The surface this binder covers runs from a strand near the target's N-terminus across neighbouring loops to the flanking helices, mixing hydrophobic side chains with charged ones. The target is a rhodanese domain-containing protein from Eggerthellales, and the binder is a helical minibinder of 70 residues.

Target sequence: MAAQIVDAQFVRSHIGKLPIIDVRPAELYDEGHIPTAINVCVADFDRYGAEEADEFSKECRRHAFTEECPIIVYCQVGRHAKQACDLLEAEGYQHLYLYLGSFDDWASDPENPIEK

Starting binder: NPGVSPEEKEEVIDEIKRLLPGERAREAIEILESFSDEEWEVFMRMVRRRGLLATLIMLFQIYEAERRRQ

Predicted structure:
């Protein structure tokens, strides 16, 4: 398995240091997200079939994410983040960090900053 | 931190066996046996914050969904 789980402590210490991808729908992202996170909704690509890895990867590359760069990925609870990590892994991304608990965990601690 | 000791891992595995039905316990243990030392540390930090059952549910969100899609 290429993606490695991480927790809120890891994410907090890497805000501004590693790219963070929020793969939730744009509406949830707009209501609040982890600081510096970029929104690339994975569900839009999954609904359209076998080409989703290529198209999702192209959208991520538009934000200057490289295959060699470590990337933190999260969603609401974890399921879509795993899906996004699988798509990126299929496209050659090598250093994926999957945030265990995702935004639900982040929002559960009032000390964690939320950006809008 | 020195990491999660073999004794601590065994205690967690024993607790999983008490907490979950046999097949679900086996699935959780297989996931944990695949974990690196770093992943065990993340898992245990989450267990301390949210409890064992909640953390196992989070793991199942990640790992069990992949199996069902096949």
């Amino acid at each position: 398995m290429a993606a490695q789980i991480v927790d809120a402590q890891f994410v907090r210490s890497h805000i501004g240091k590693l790219p963070i991808i929020d793969v939730r729908p744009a509406e949830l992202y707009d209501e609040g997200h982890i600081p510096t996170a970029i929104n690339v909704c994975v569900a839009d690509f999954d609904r359209y079939g076998a080409e989703e890895a290529d198209e999702f990867s192209k959208e991520c590359r538009r934000h200057a994410f490289t295959e060699e760069c470590p990337i933190i990925v999260y969603c609401q609870v974890g399921r879509h983040a795993k899906q996004a990590c699988d798509l990126l892994e299929a496209e050659g991304y090598q250093h994926l960090y999957l945030y265990l608990g995702s935004f639900d965990d982040w929002a559960s601690d009032p000390e964690n900053p939320i950006e809008k | 931190n020195p990491g999660v000791s073999p004794e601590e891992k065994e205690e967690v595995i024993d607790e999983i066996k008490r907490l979950l039905p046999g097949e679900r316990a086996r699935e959780a243990i297989e996931i944990l046996e695949s974990f690196s030392d770093e992943e065990w540390e993340v898992f245990m930090r989450m267990v301390r914050r949210r409890g064992l059952l909640a953390t196992l549910i989070m793991l199942f969100q990640i790992y069990e969904a992949e199996r069902r899609r096949q």

All structures and binding outcomes here were computed, and none was measured. Each trial edited the current lead, meaning the best design up to that point, and was compared with it.

## Trial 1: R45W

Predicted binding after R45W was far weaker. Arg45, on the binder's third helix, had formed a salt bridge with the target's Asp7, and with tryptophan there the binder could not be placed reliably. Putting a bulky neutral ring opposite that acid probably cost both charge pairing and fit.

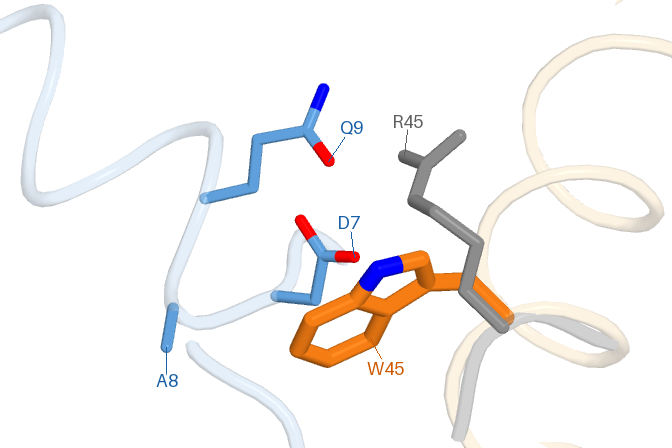
R45W laid onto the earlier design's pose near target Asp7, Ala8 and Gln9, with the old side chain gray, the new one orange and target residues blue. Only one of the repeated predictions is pictured each time, with dashes for its possible hydrogen bonds; a bond that most other predictions lack is treated as absent in the text.

## Trial 2: E39A

With E39A applied, binding was predicted to stay about flat. The binder's Glu39, also on helix 3, had rested against target Gln4 and Ile5, while alanine reached only Ile5. The long acidic side chain apparently added little, and the starting design remained the current lead.

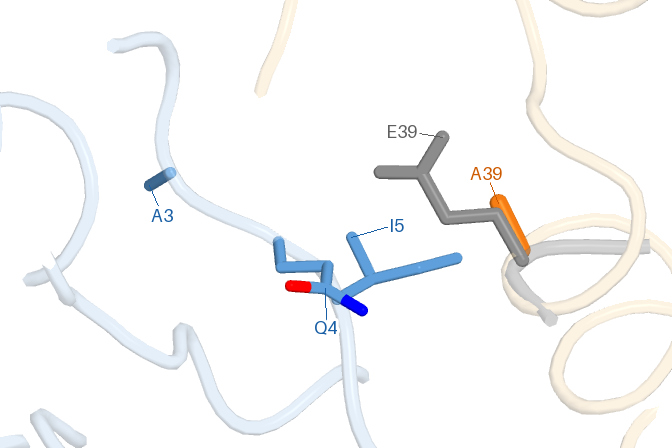
E39A beside target Ala3, Gln4 and Ile5.

## Trial 3: I62V

The I62V variant was expected to bind more tightly than the current lead, and replaced it. On binder helix 4, valine kept isoleucine's contacts with target Lys82 and Leu98 and added Gly78, while the binder's Leu59 now met target Leu100. Trimming one carbon may have let the helix settle closer while staying hydrophobic.

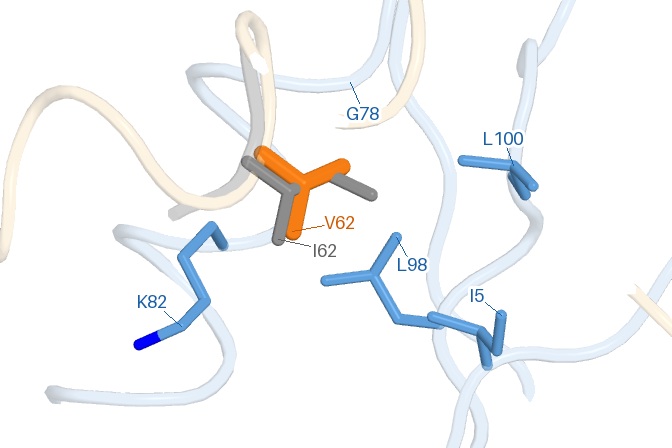
I62V among target Ile5, Gly78, Lys82, Leu98 and Leu100.

## Trial 4: R26E/V42A/M58E

Modelled binding strength for R26E/V42A/M58E was far lower than for the current lead. Binder position 26, on helix 2, made no lasting contact in either form. Shrinking the binder's Val42 kept target Val6 and Asp7 within reach but lost Ile5. Binder Glu58 lay against target Leu100 and Gly101 as methionine had, putting a charge beside a hydrophobic side chain. Either of these last two edits could have hurt.

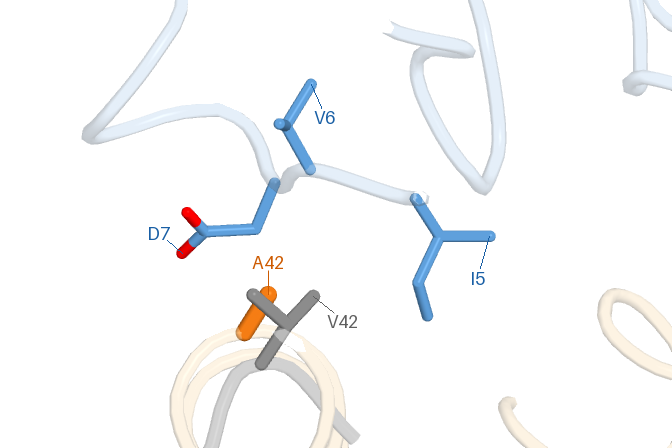
V42A facing target Ile5, Val6 and Asp7.

## Trial 5: F35M/R45K/E66D

Computed binding after F35M/R45K/E66D was much weaker. The binder's loop residue Phe35 had leaned on target Ile5, which methionine only grazed. Binder Lys45 and Asp66 preserved the salt bridges to target Asp7 and Lys82, respectively, with Asp66 still near the like charge of target Asp86. Conserving the charges was not enough, though the trial did not separate the edits.

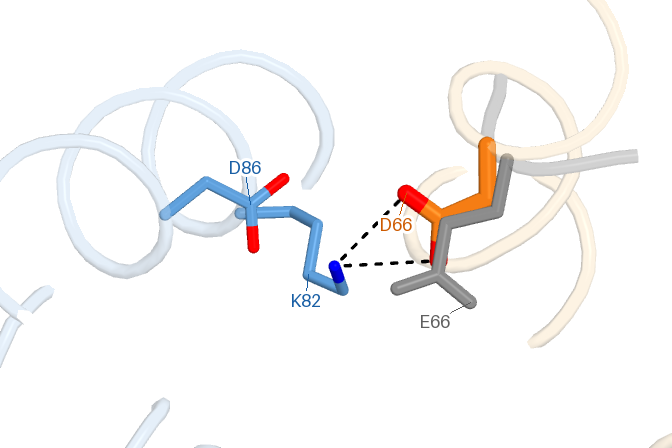
E66D near target Lys82 and Asp86.

## Trial 6: R45Y

Applying R45Y was predicted to send binding sharply down. The binder's new tyrosine lay against target Asp7 and Gln9, but the salt bridge was gone. As with tryptophan, an aromatic ring seemed a poor substitute for a positive charge.

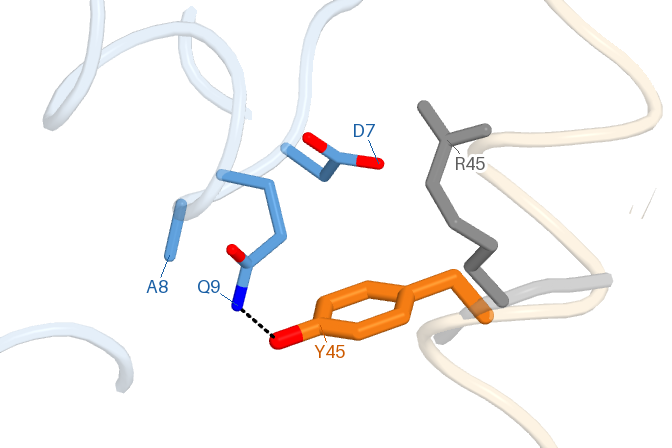
R45Y beside target Asp7, Ala8 and Gln9.

## Trial 7: R45K

The R45K variant was expected to bind less tightly than the current lead. Lysine kept the salt bridge to target Asp7 and added a hydrogen bond to Gln9, while binder Glu66 lost its packing against target Lys82. The setback was milder than with the aromatics, suggesting that charge mattered and that arginine's reach or broad guanidinium group offered something more.

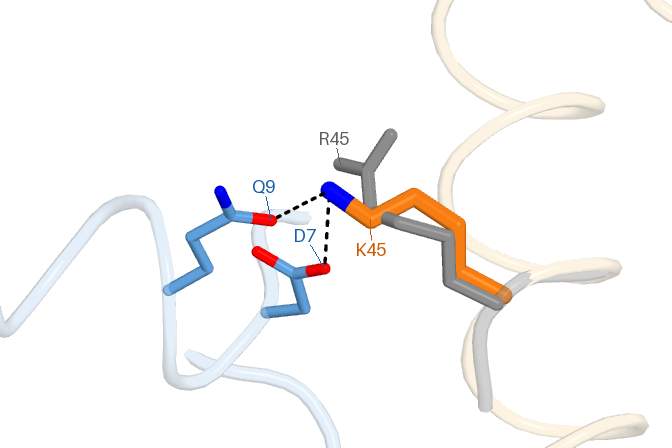
R45K with target Asp7 and Gln9.

## Trial 8: E39Y

Predicted binding strength for E39Y fell far below that of the current lead. Tyrosine retained the contacts with target Gln4 and Ile5 and hydrogen-bonded to the backbone of Ala3. Elsewhere, however, binder Met58 and Leu59 came away from target Leu100, and binder Tyr63 from target Lys82. Making room for the ring may have disturbed how helix 4 sat.

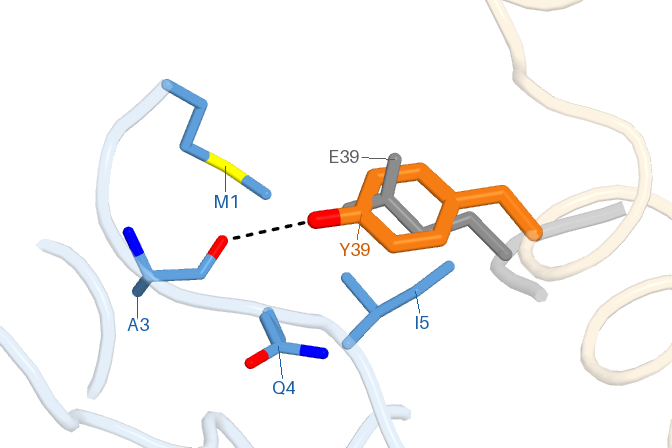
E39Y near target Met1, Ala3, Gln4 and Ile5.

## Trial 9: V42A/L52P/Q61D

Modelled binding after V42A/L52P/Q61D was far weaker. Binder Ala42 again lost target Ile5. The binder's Gln61 had touched target Val77 and hydrogen-bonded to Arg79, but the shorter aspartate hardly reached either. Binder position 52 had no stable contact before or after, although proline could have strained helix 4. Any of the three might have contributed.

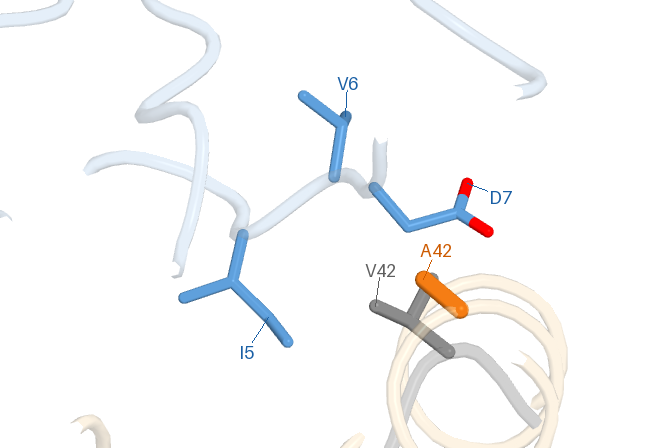
V42A opposite target Ile5, Val6 and Asp7.

## Trial 10: E39L

With E39L in the binder, binding was predicted to drop steeply. Leucine held on to target Ile5 but not Gln4, much as alanine had. This time the wider interface shifted too: binder Phe35, Met46 and Gln61 lost target Ile5, Asp105 and Val77, respectively, while binder Val62 and Tyr63 picked up target Met1. Together with tyrosine, this suggested that position 39 tolerated hydrophobic bulk poorly.

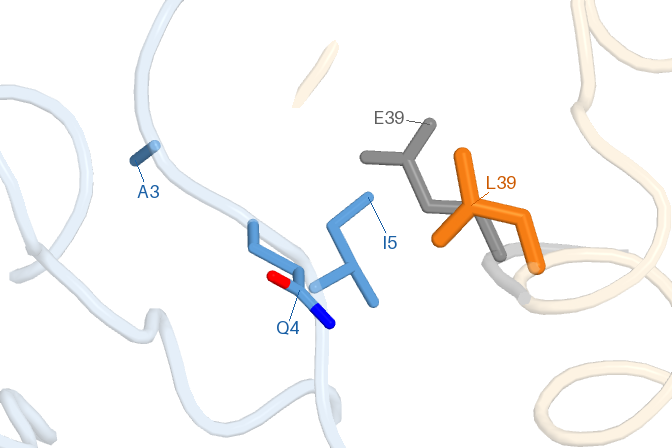
E39L beside target Ala3, Gln4 and Ile5.

## Trial 11: E38L/M58E/Y63H

The E38L/M58E/Y63H variant was expected to bind far less tightly than the current lead. Beforehand, binder Glu38 had hydrogen-bonded to target Gln4, binder Met58 had covered target Leu100 and Gly101, and binder Tyr63 had touched target Lys82. The variant gave no trustworthy bound arrangement, so there were no new contacts to explain the loss. M58E had now appeared in two poor variants, though never alone.

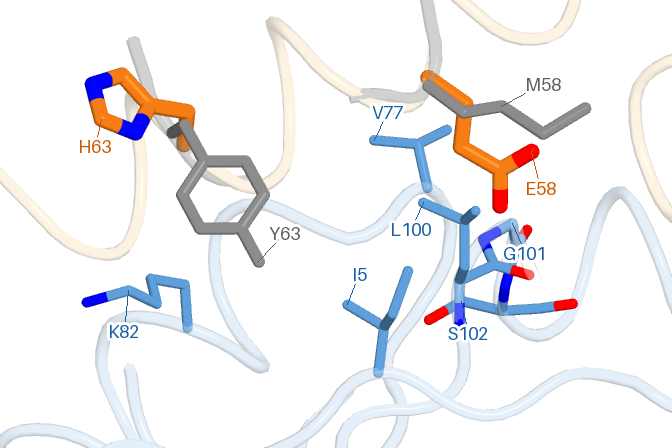
M58E/Y63H laid onto the earlier design's pose, near target Ile5, Val77, Lys82, Leu100 and Gly101.

## Trial 12: E39D

Computed binding strength for E39D was higher than for the current lead. Aspartate gave up target Gln4 but stayed against Ile5 and hydrogen-bonded to its backbone. The shorter side chain probably placed its carboxylate well for accepting a bond from the strand. The edit was carried forward alongside I62V.

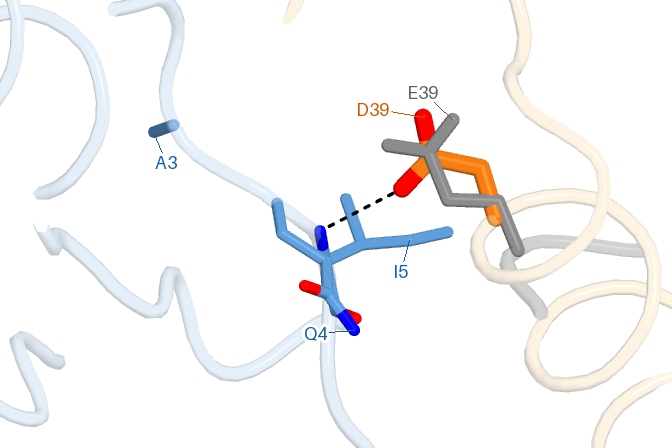
E39D next to target Ala3, Gln4 and Ile5.

## Trial 13: F35Y/M46Y/R50Y

Predicted binding after F35Y/M46Y/R50Y was much weaker. Binder Tyr35 still met target Ile5. On binder helix 3, Tyr46 kept methionine's contact with target Leu100 and added hydrogen bonds to the backbone of target Val6 and Gly101. Binder Tyr50 offered target Asp105 a hydrogen bond in place of arginine's salt bridge. The lost charge pair, or crowding by the rings, may have outweighed the new bonds.

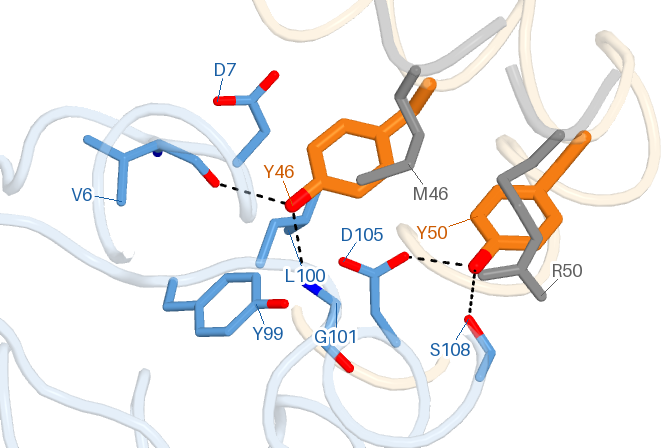
M46Y/R50Y among target Val6, Asp7, Leu100, Gly101, Asp105 and Ser108.

## Trial 14: V42W/R45H/M58L

Applying V42W/R45H/M58L was predicted to reduce binding greatly. The variant's placement on the target was too uncertain to read contacts from. Tryptophan may have been too large for binder Val42's spot against target Ile5, Val6 and Asp7, and a mostly neutral histidine would poorly replace the charge facing Asp7. Leucine's effect opposite target Leu100 and Gly101 remained unknown.

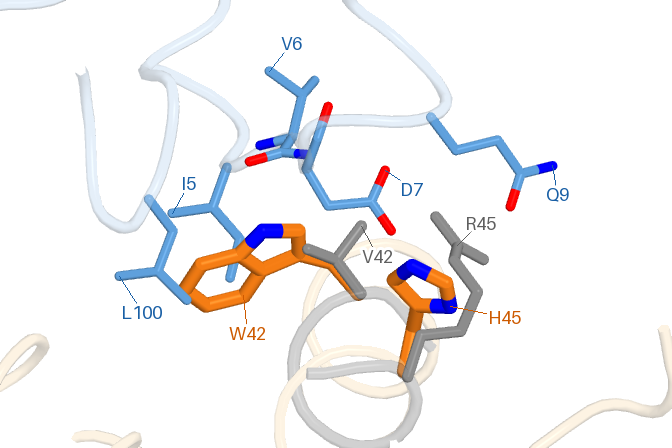
V42W/R45H laid onto the earlier design's pose, with target Ile5, Val6, Asp7, Gln9 and Leu100.

## Trial 15: E11R

The E11R variant was expected to bind about as well as the current lead. Neither glutamate nor arginine at this site on binder helix 1 engaged the target consistently, which probably explains why reversing the charge mattered so little. The edit was not kept.

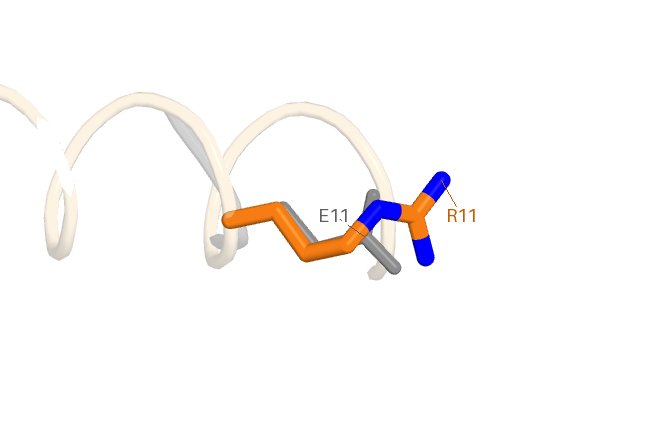
E11R, with no target residue close enough to draw.

## Trial 16: M46T/M58Y/E64G

Modelled binding strength for M46T/M58Y/E64G was higher than for the current lead, and all three edits were carried forward. Binder Tyr58 still covered target Leu100 and Gly101, but also reached Asp104 and Asp105, hydrogen-bonding to the former and to the backbone of the latter. Binder Thr46 only brushed the target, where methionine had rested on Leu100, and binder loop position 64 had no persistent contact either way.

Elsewhere, binder Tyr63 moved from target Lys82 to Ile5, and binder Asp39 lost its hydrogen bond to that isoleucine's backbone. Tyr58 is a plausible source of the gain, with a ring for the hydrophobic patch and a hydroxyl for its polar rim, but no variant isolated it.

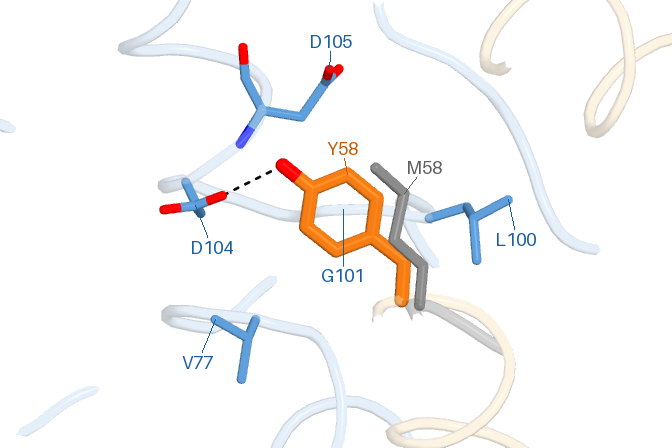
M58Y with target Val77, Leu100, Gly101, Asp104 and Asp105.

## Trial 17: D39A

Computed binding after D39A was about the same, and the current lead stayed. Both side chains touched target Ile5. Since the binder's aspartate had already lost its hydrogen bond, alanine probably had little to take away.

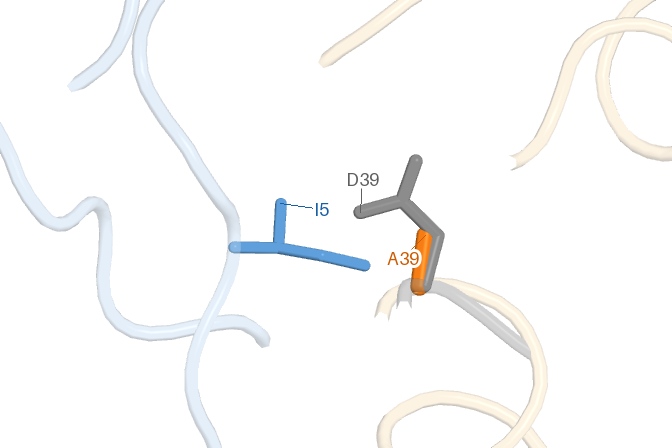
D39A beside target Ile5.

## Trial 18: F35M/V42A/Q61R

With F35M/V42A/Q61R applied, binding was predicted to go down. Binder Met35 only skimmed target Ile5, binder Ala42 lost target Asp7, and binder Arg61 kept target Val77 but not Gly78. The binder's Asp39 regained its hydrogen bond, but that apparently could not offset thinner packing at the edited sites.

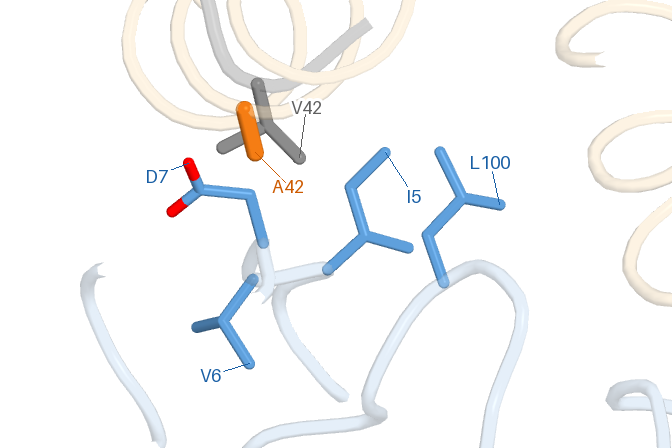
V42A near target Ile5, Val6, Asp7 and Leu100.

## The final design

The best design overall came from trial 16 and carried E39D/M46T/M58Y/I62V/E64G. It was predicted to bind far better than the starting binder, with a confidently modelled interface.

Final binder: NPGVSPEEKEEVIDEIKRLLPGERAREAIEILESFSDEDWEVFMRTVRRRGLLATLIYLFQVYGAERRRQ

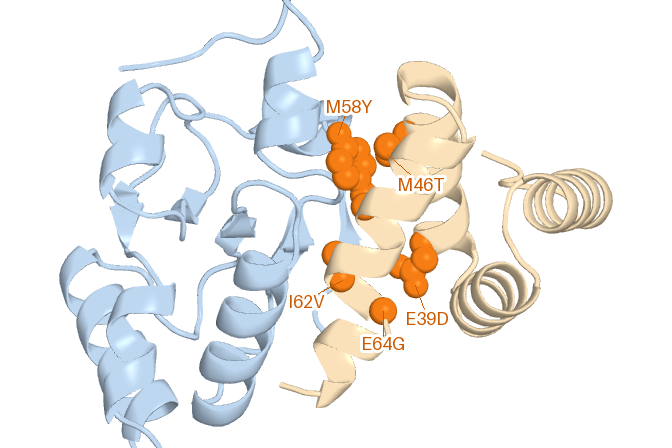
The whole final complex, with the target pale blue, the binder pale orange and side chains that differ from the start as orange spheres.

## What this target wants

The predictions favor positive charges on binder helix 3 facing the target's acids. The clearest case is arginine at binder position 45, opposite target Asp7, where lysine fell short and aromatics did far worse. Binder Arg49 and Arg50 paired with target Asp105, though neither was tested alone.

Along the target's N-terminal strand, they favor a small residue at binder position 39, aspartate or, in the final design, alanine, and disfavor leucine and tyrosine. Binder Phe35 and Val42 look worth keeping against target Ile5, although they were only changed alongside other edits.

On binder helix 4, the predictions favor a compact valine at 62 against target Gly78, Lys82 and Leu98. More tentatively, they favor glutamine at 61 beside target Val77, and tyrosine at 58 spanning target Leu100 and Asp104, accompanied by binder Thr46 and Gly64. The changes to avoid are hydrophobic bulk at binder position 39, loss of the arginine at 45 and, less certainly, an acid at 58.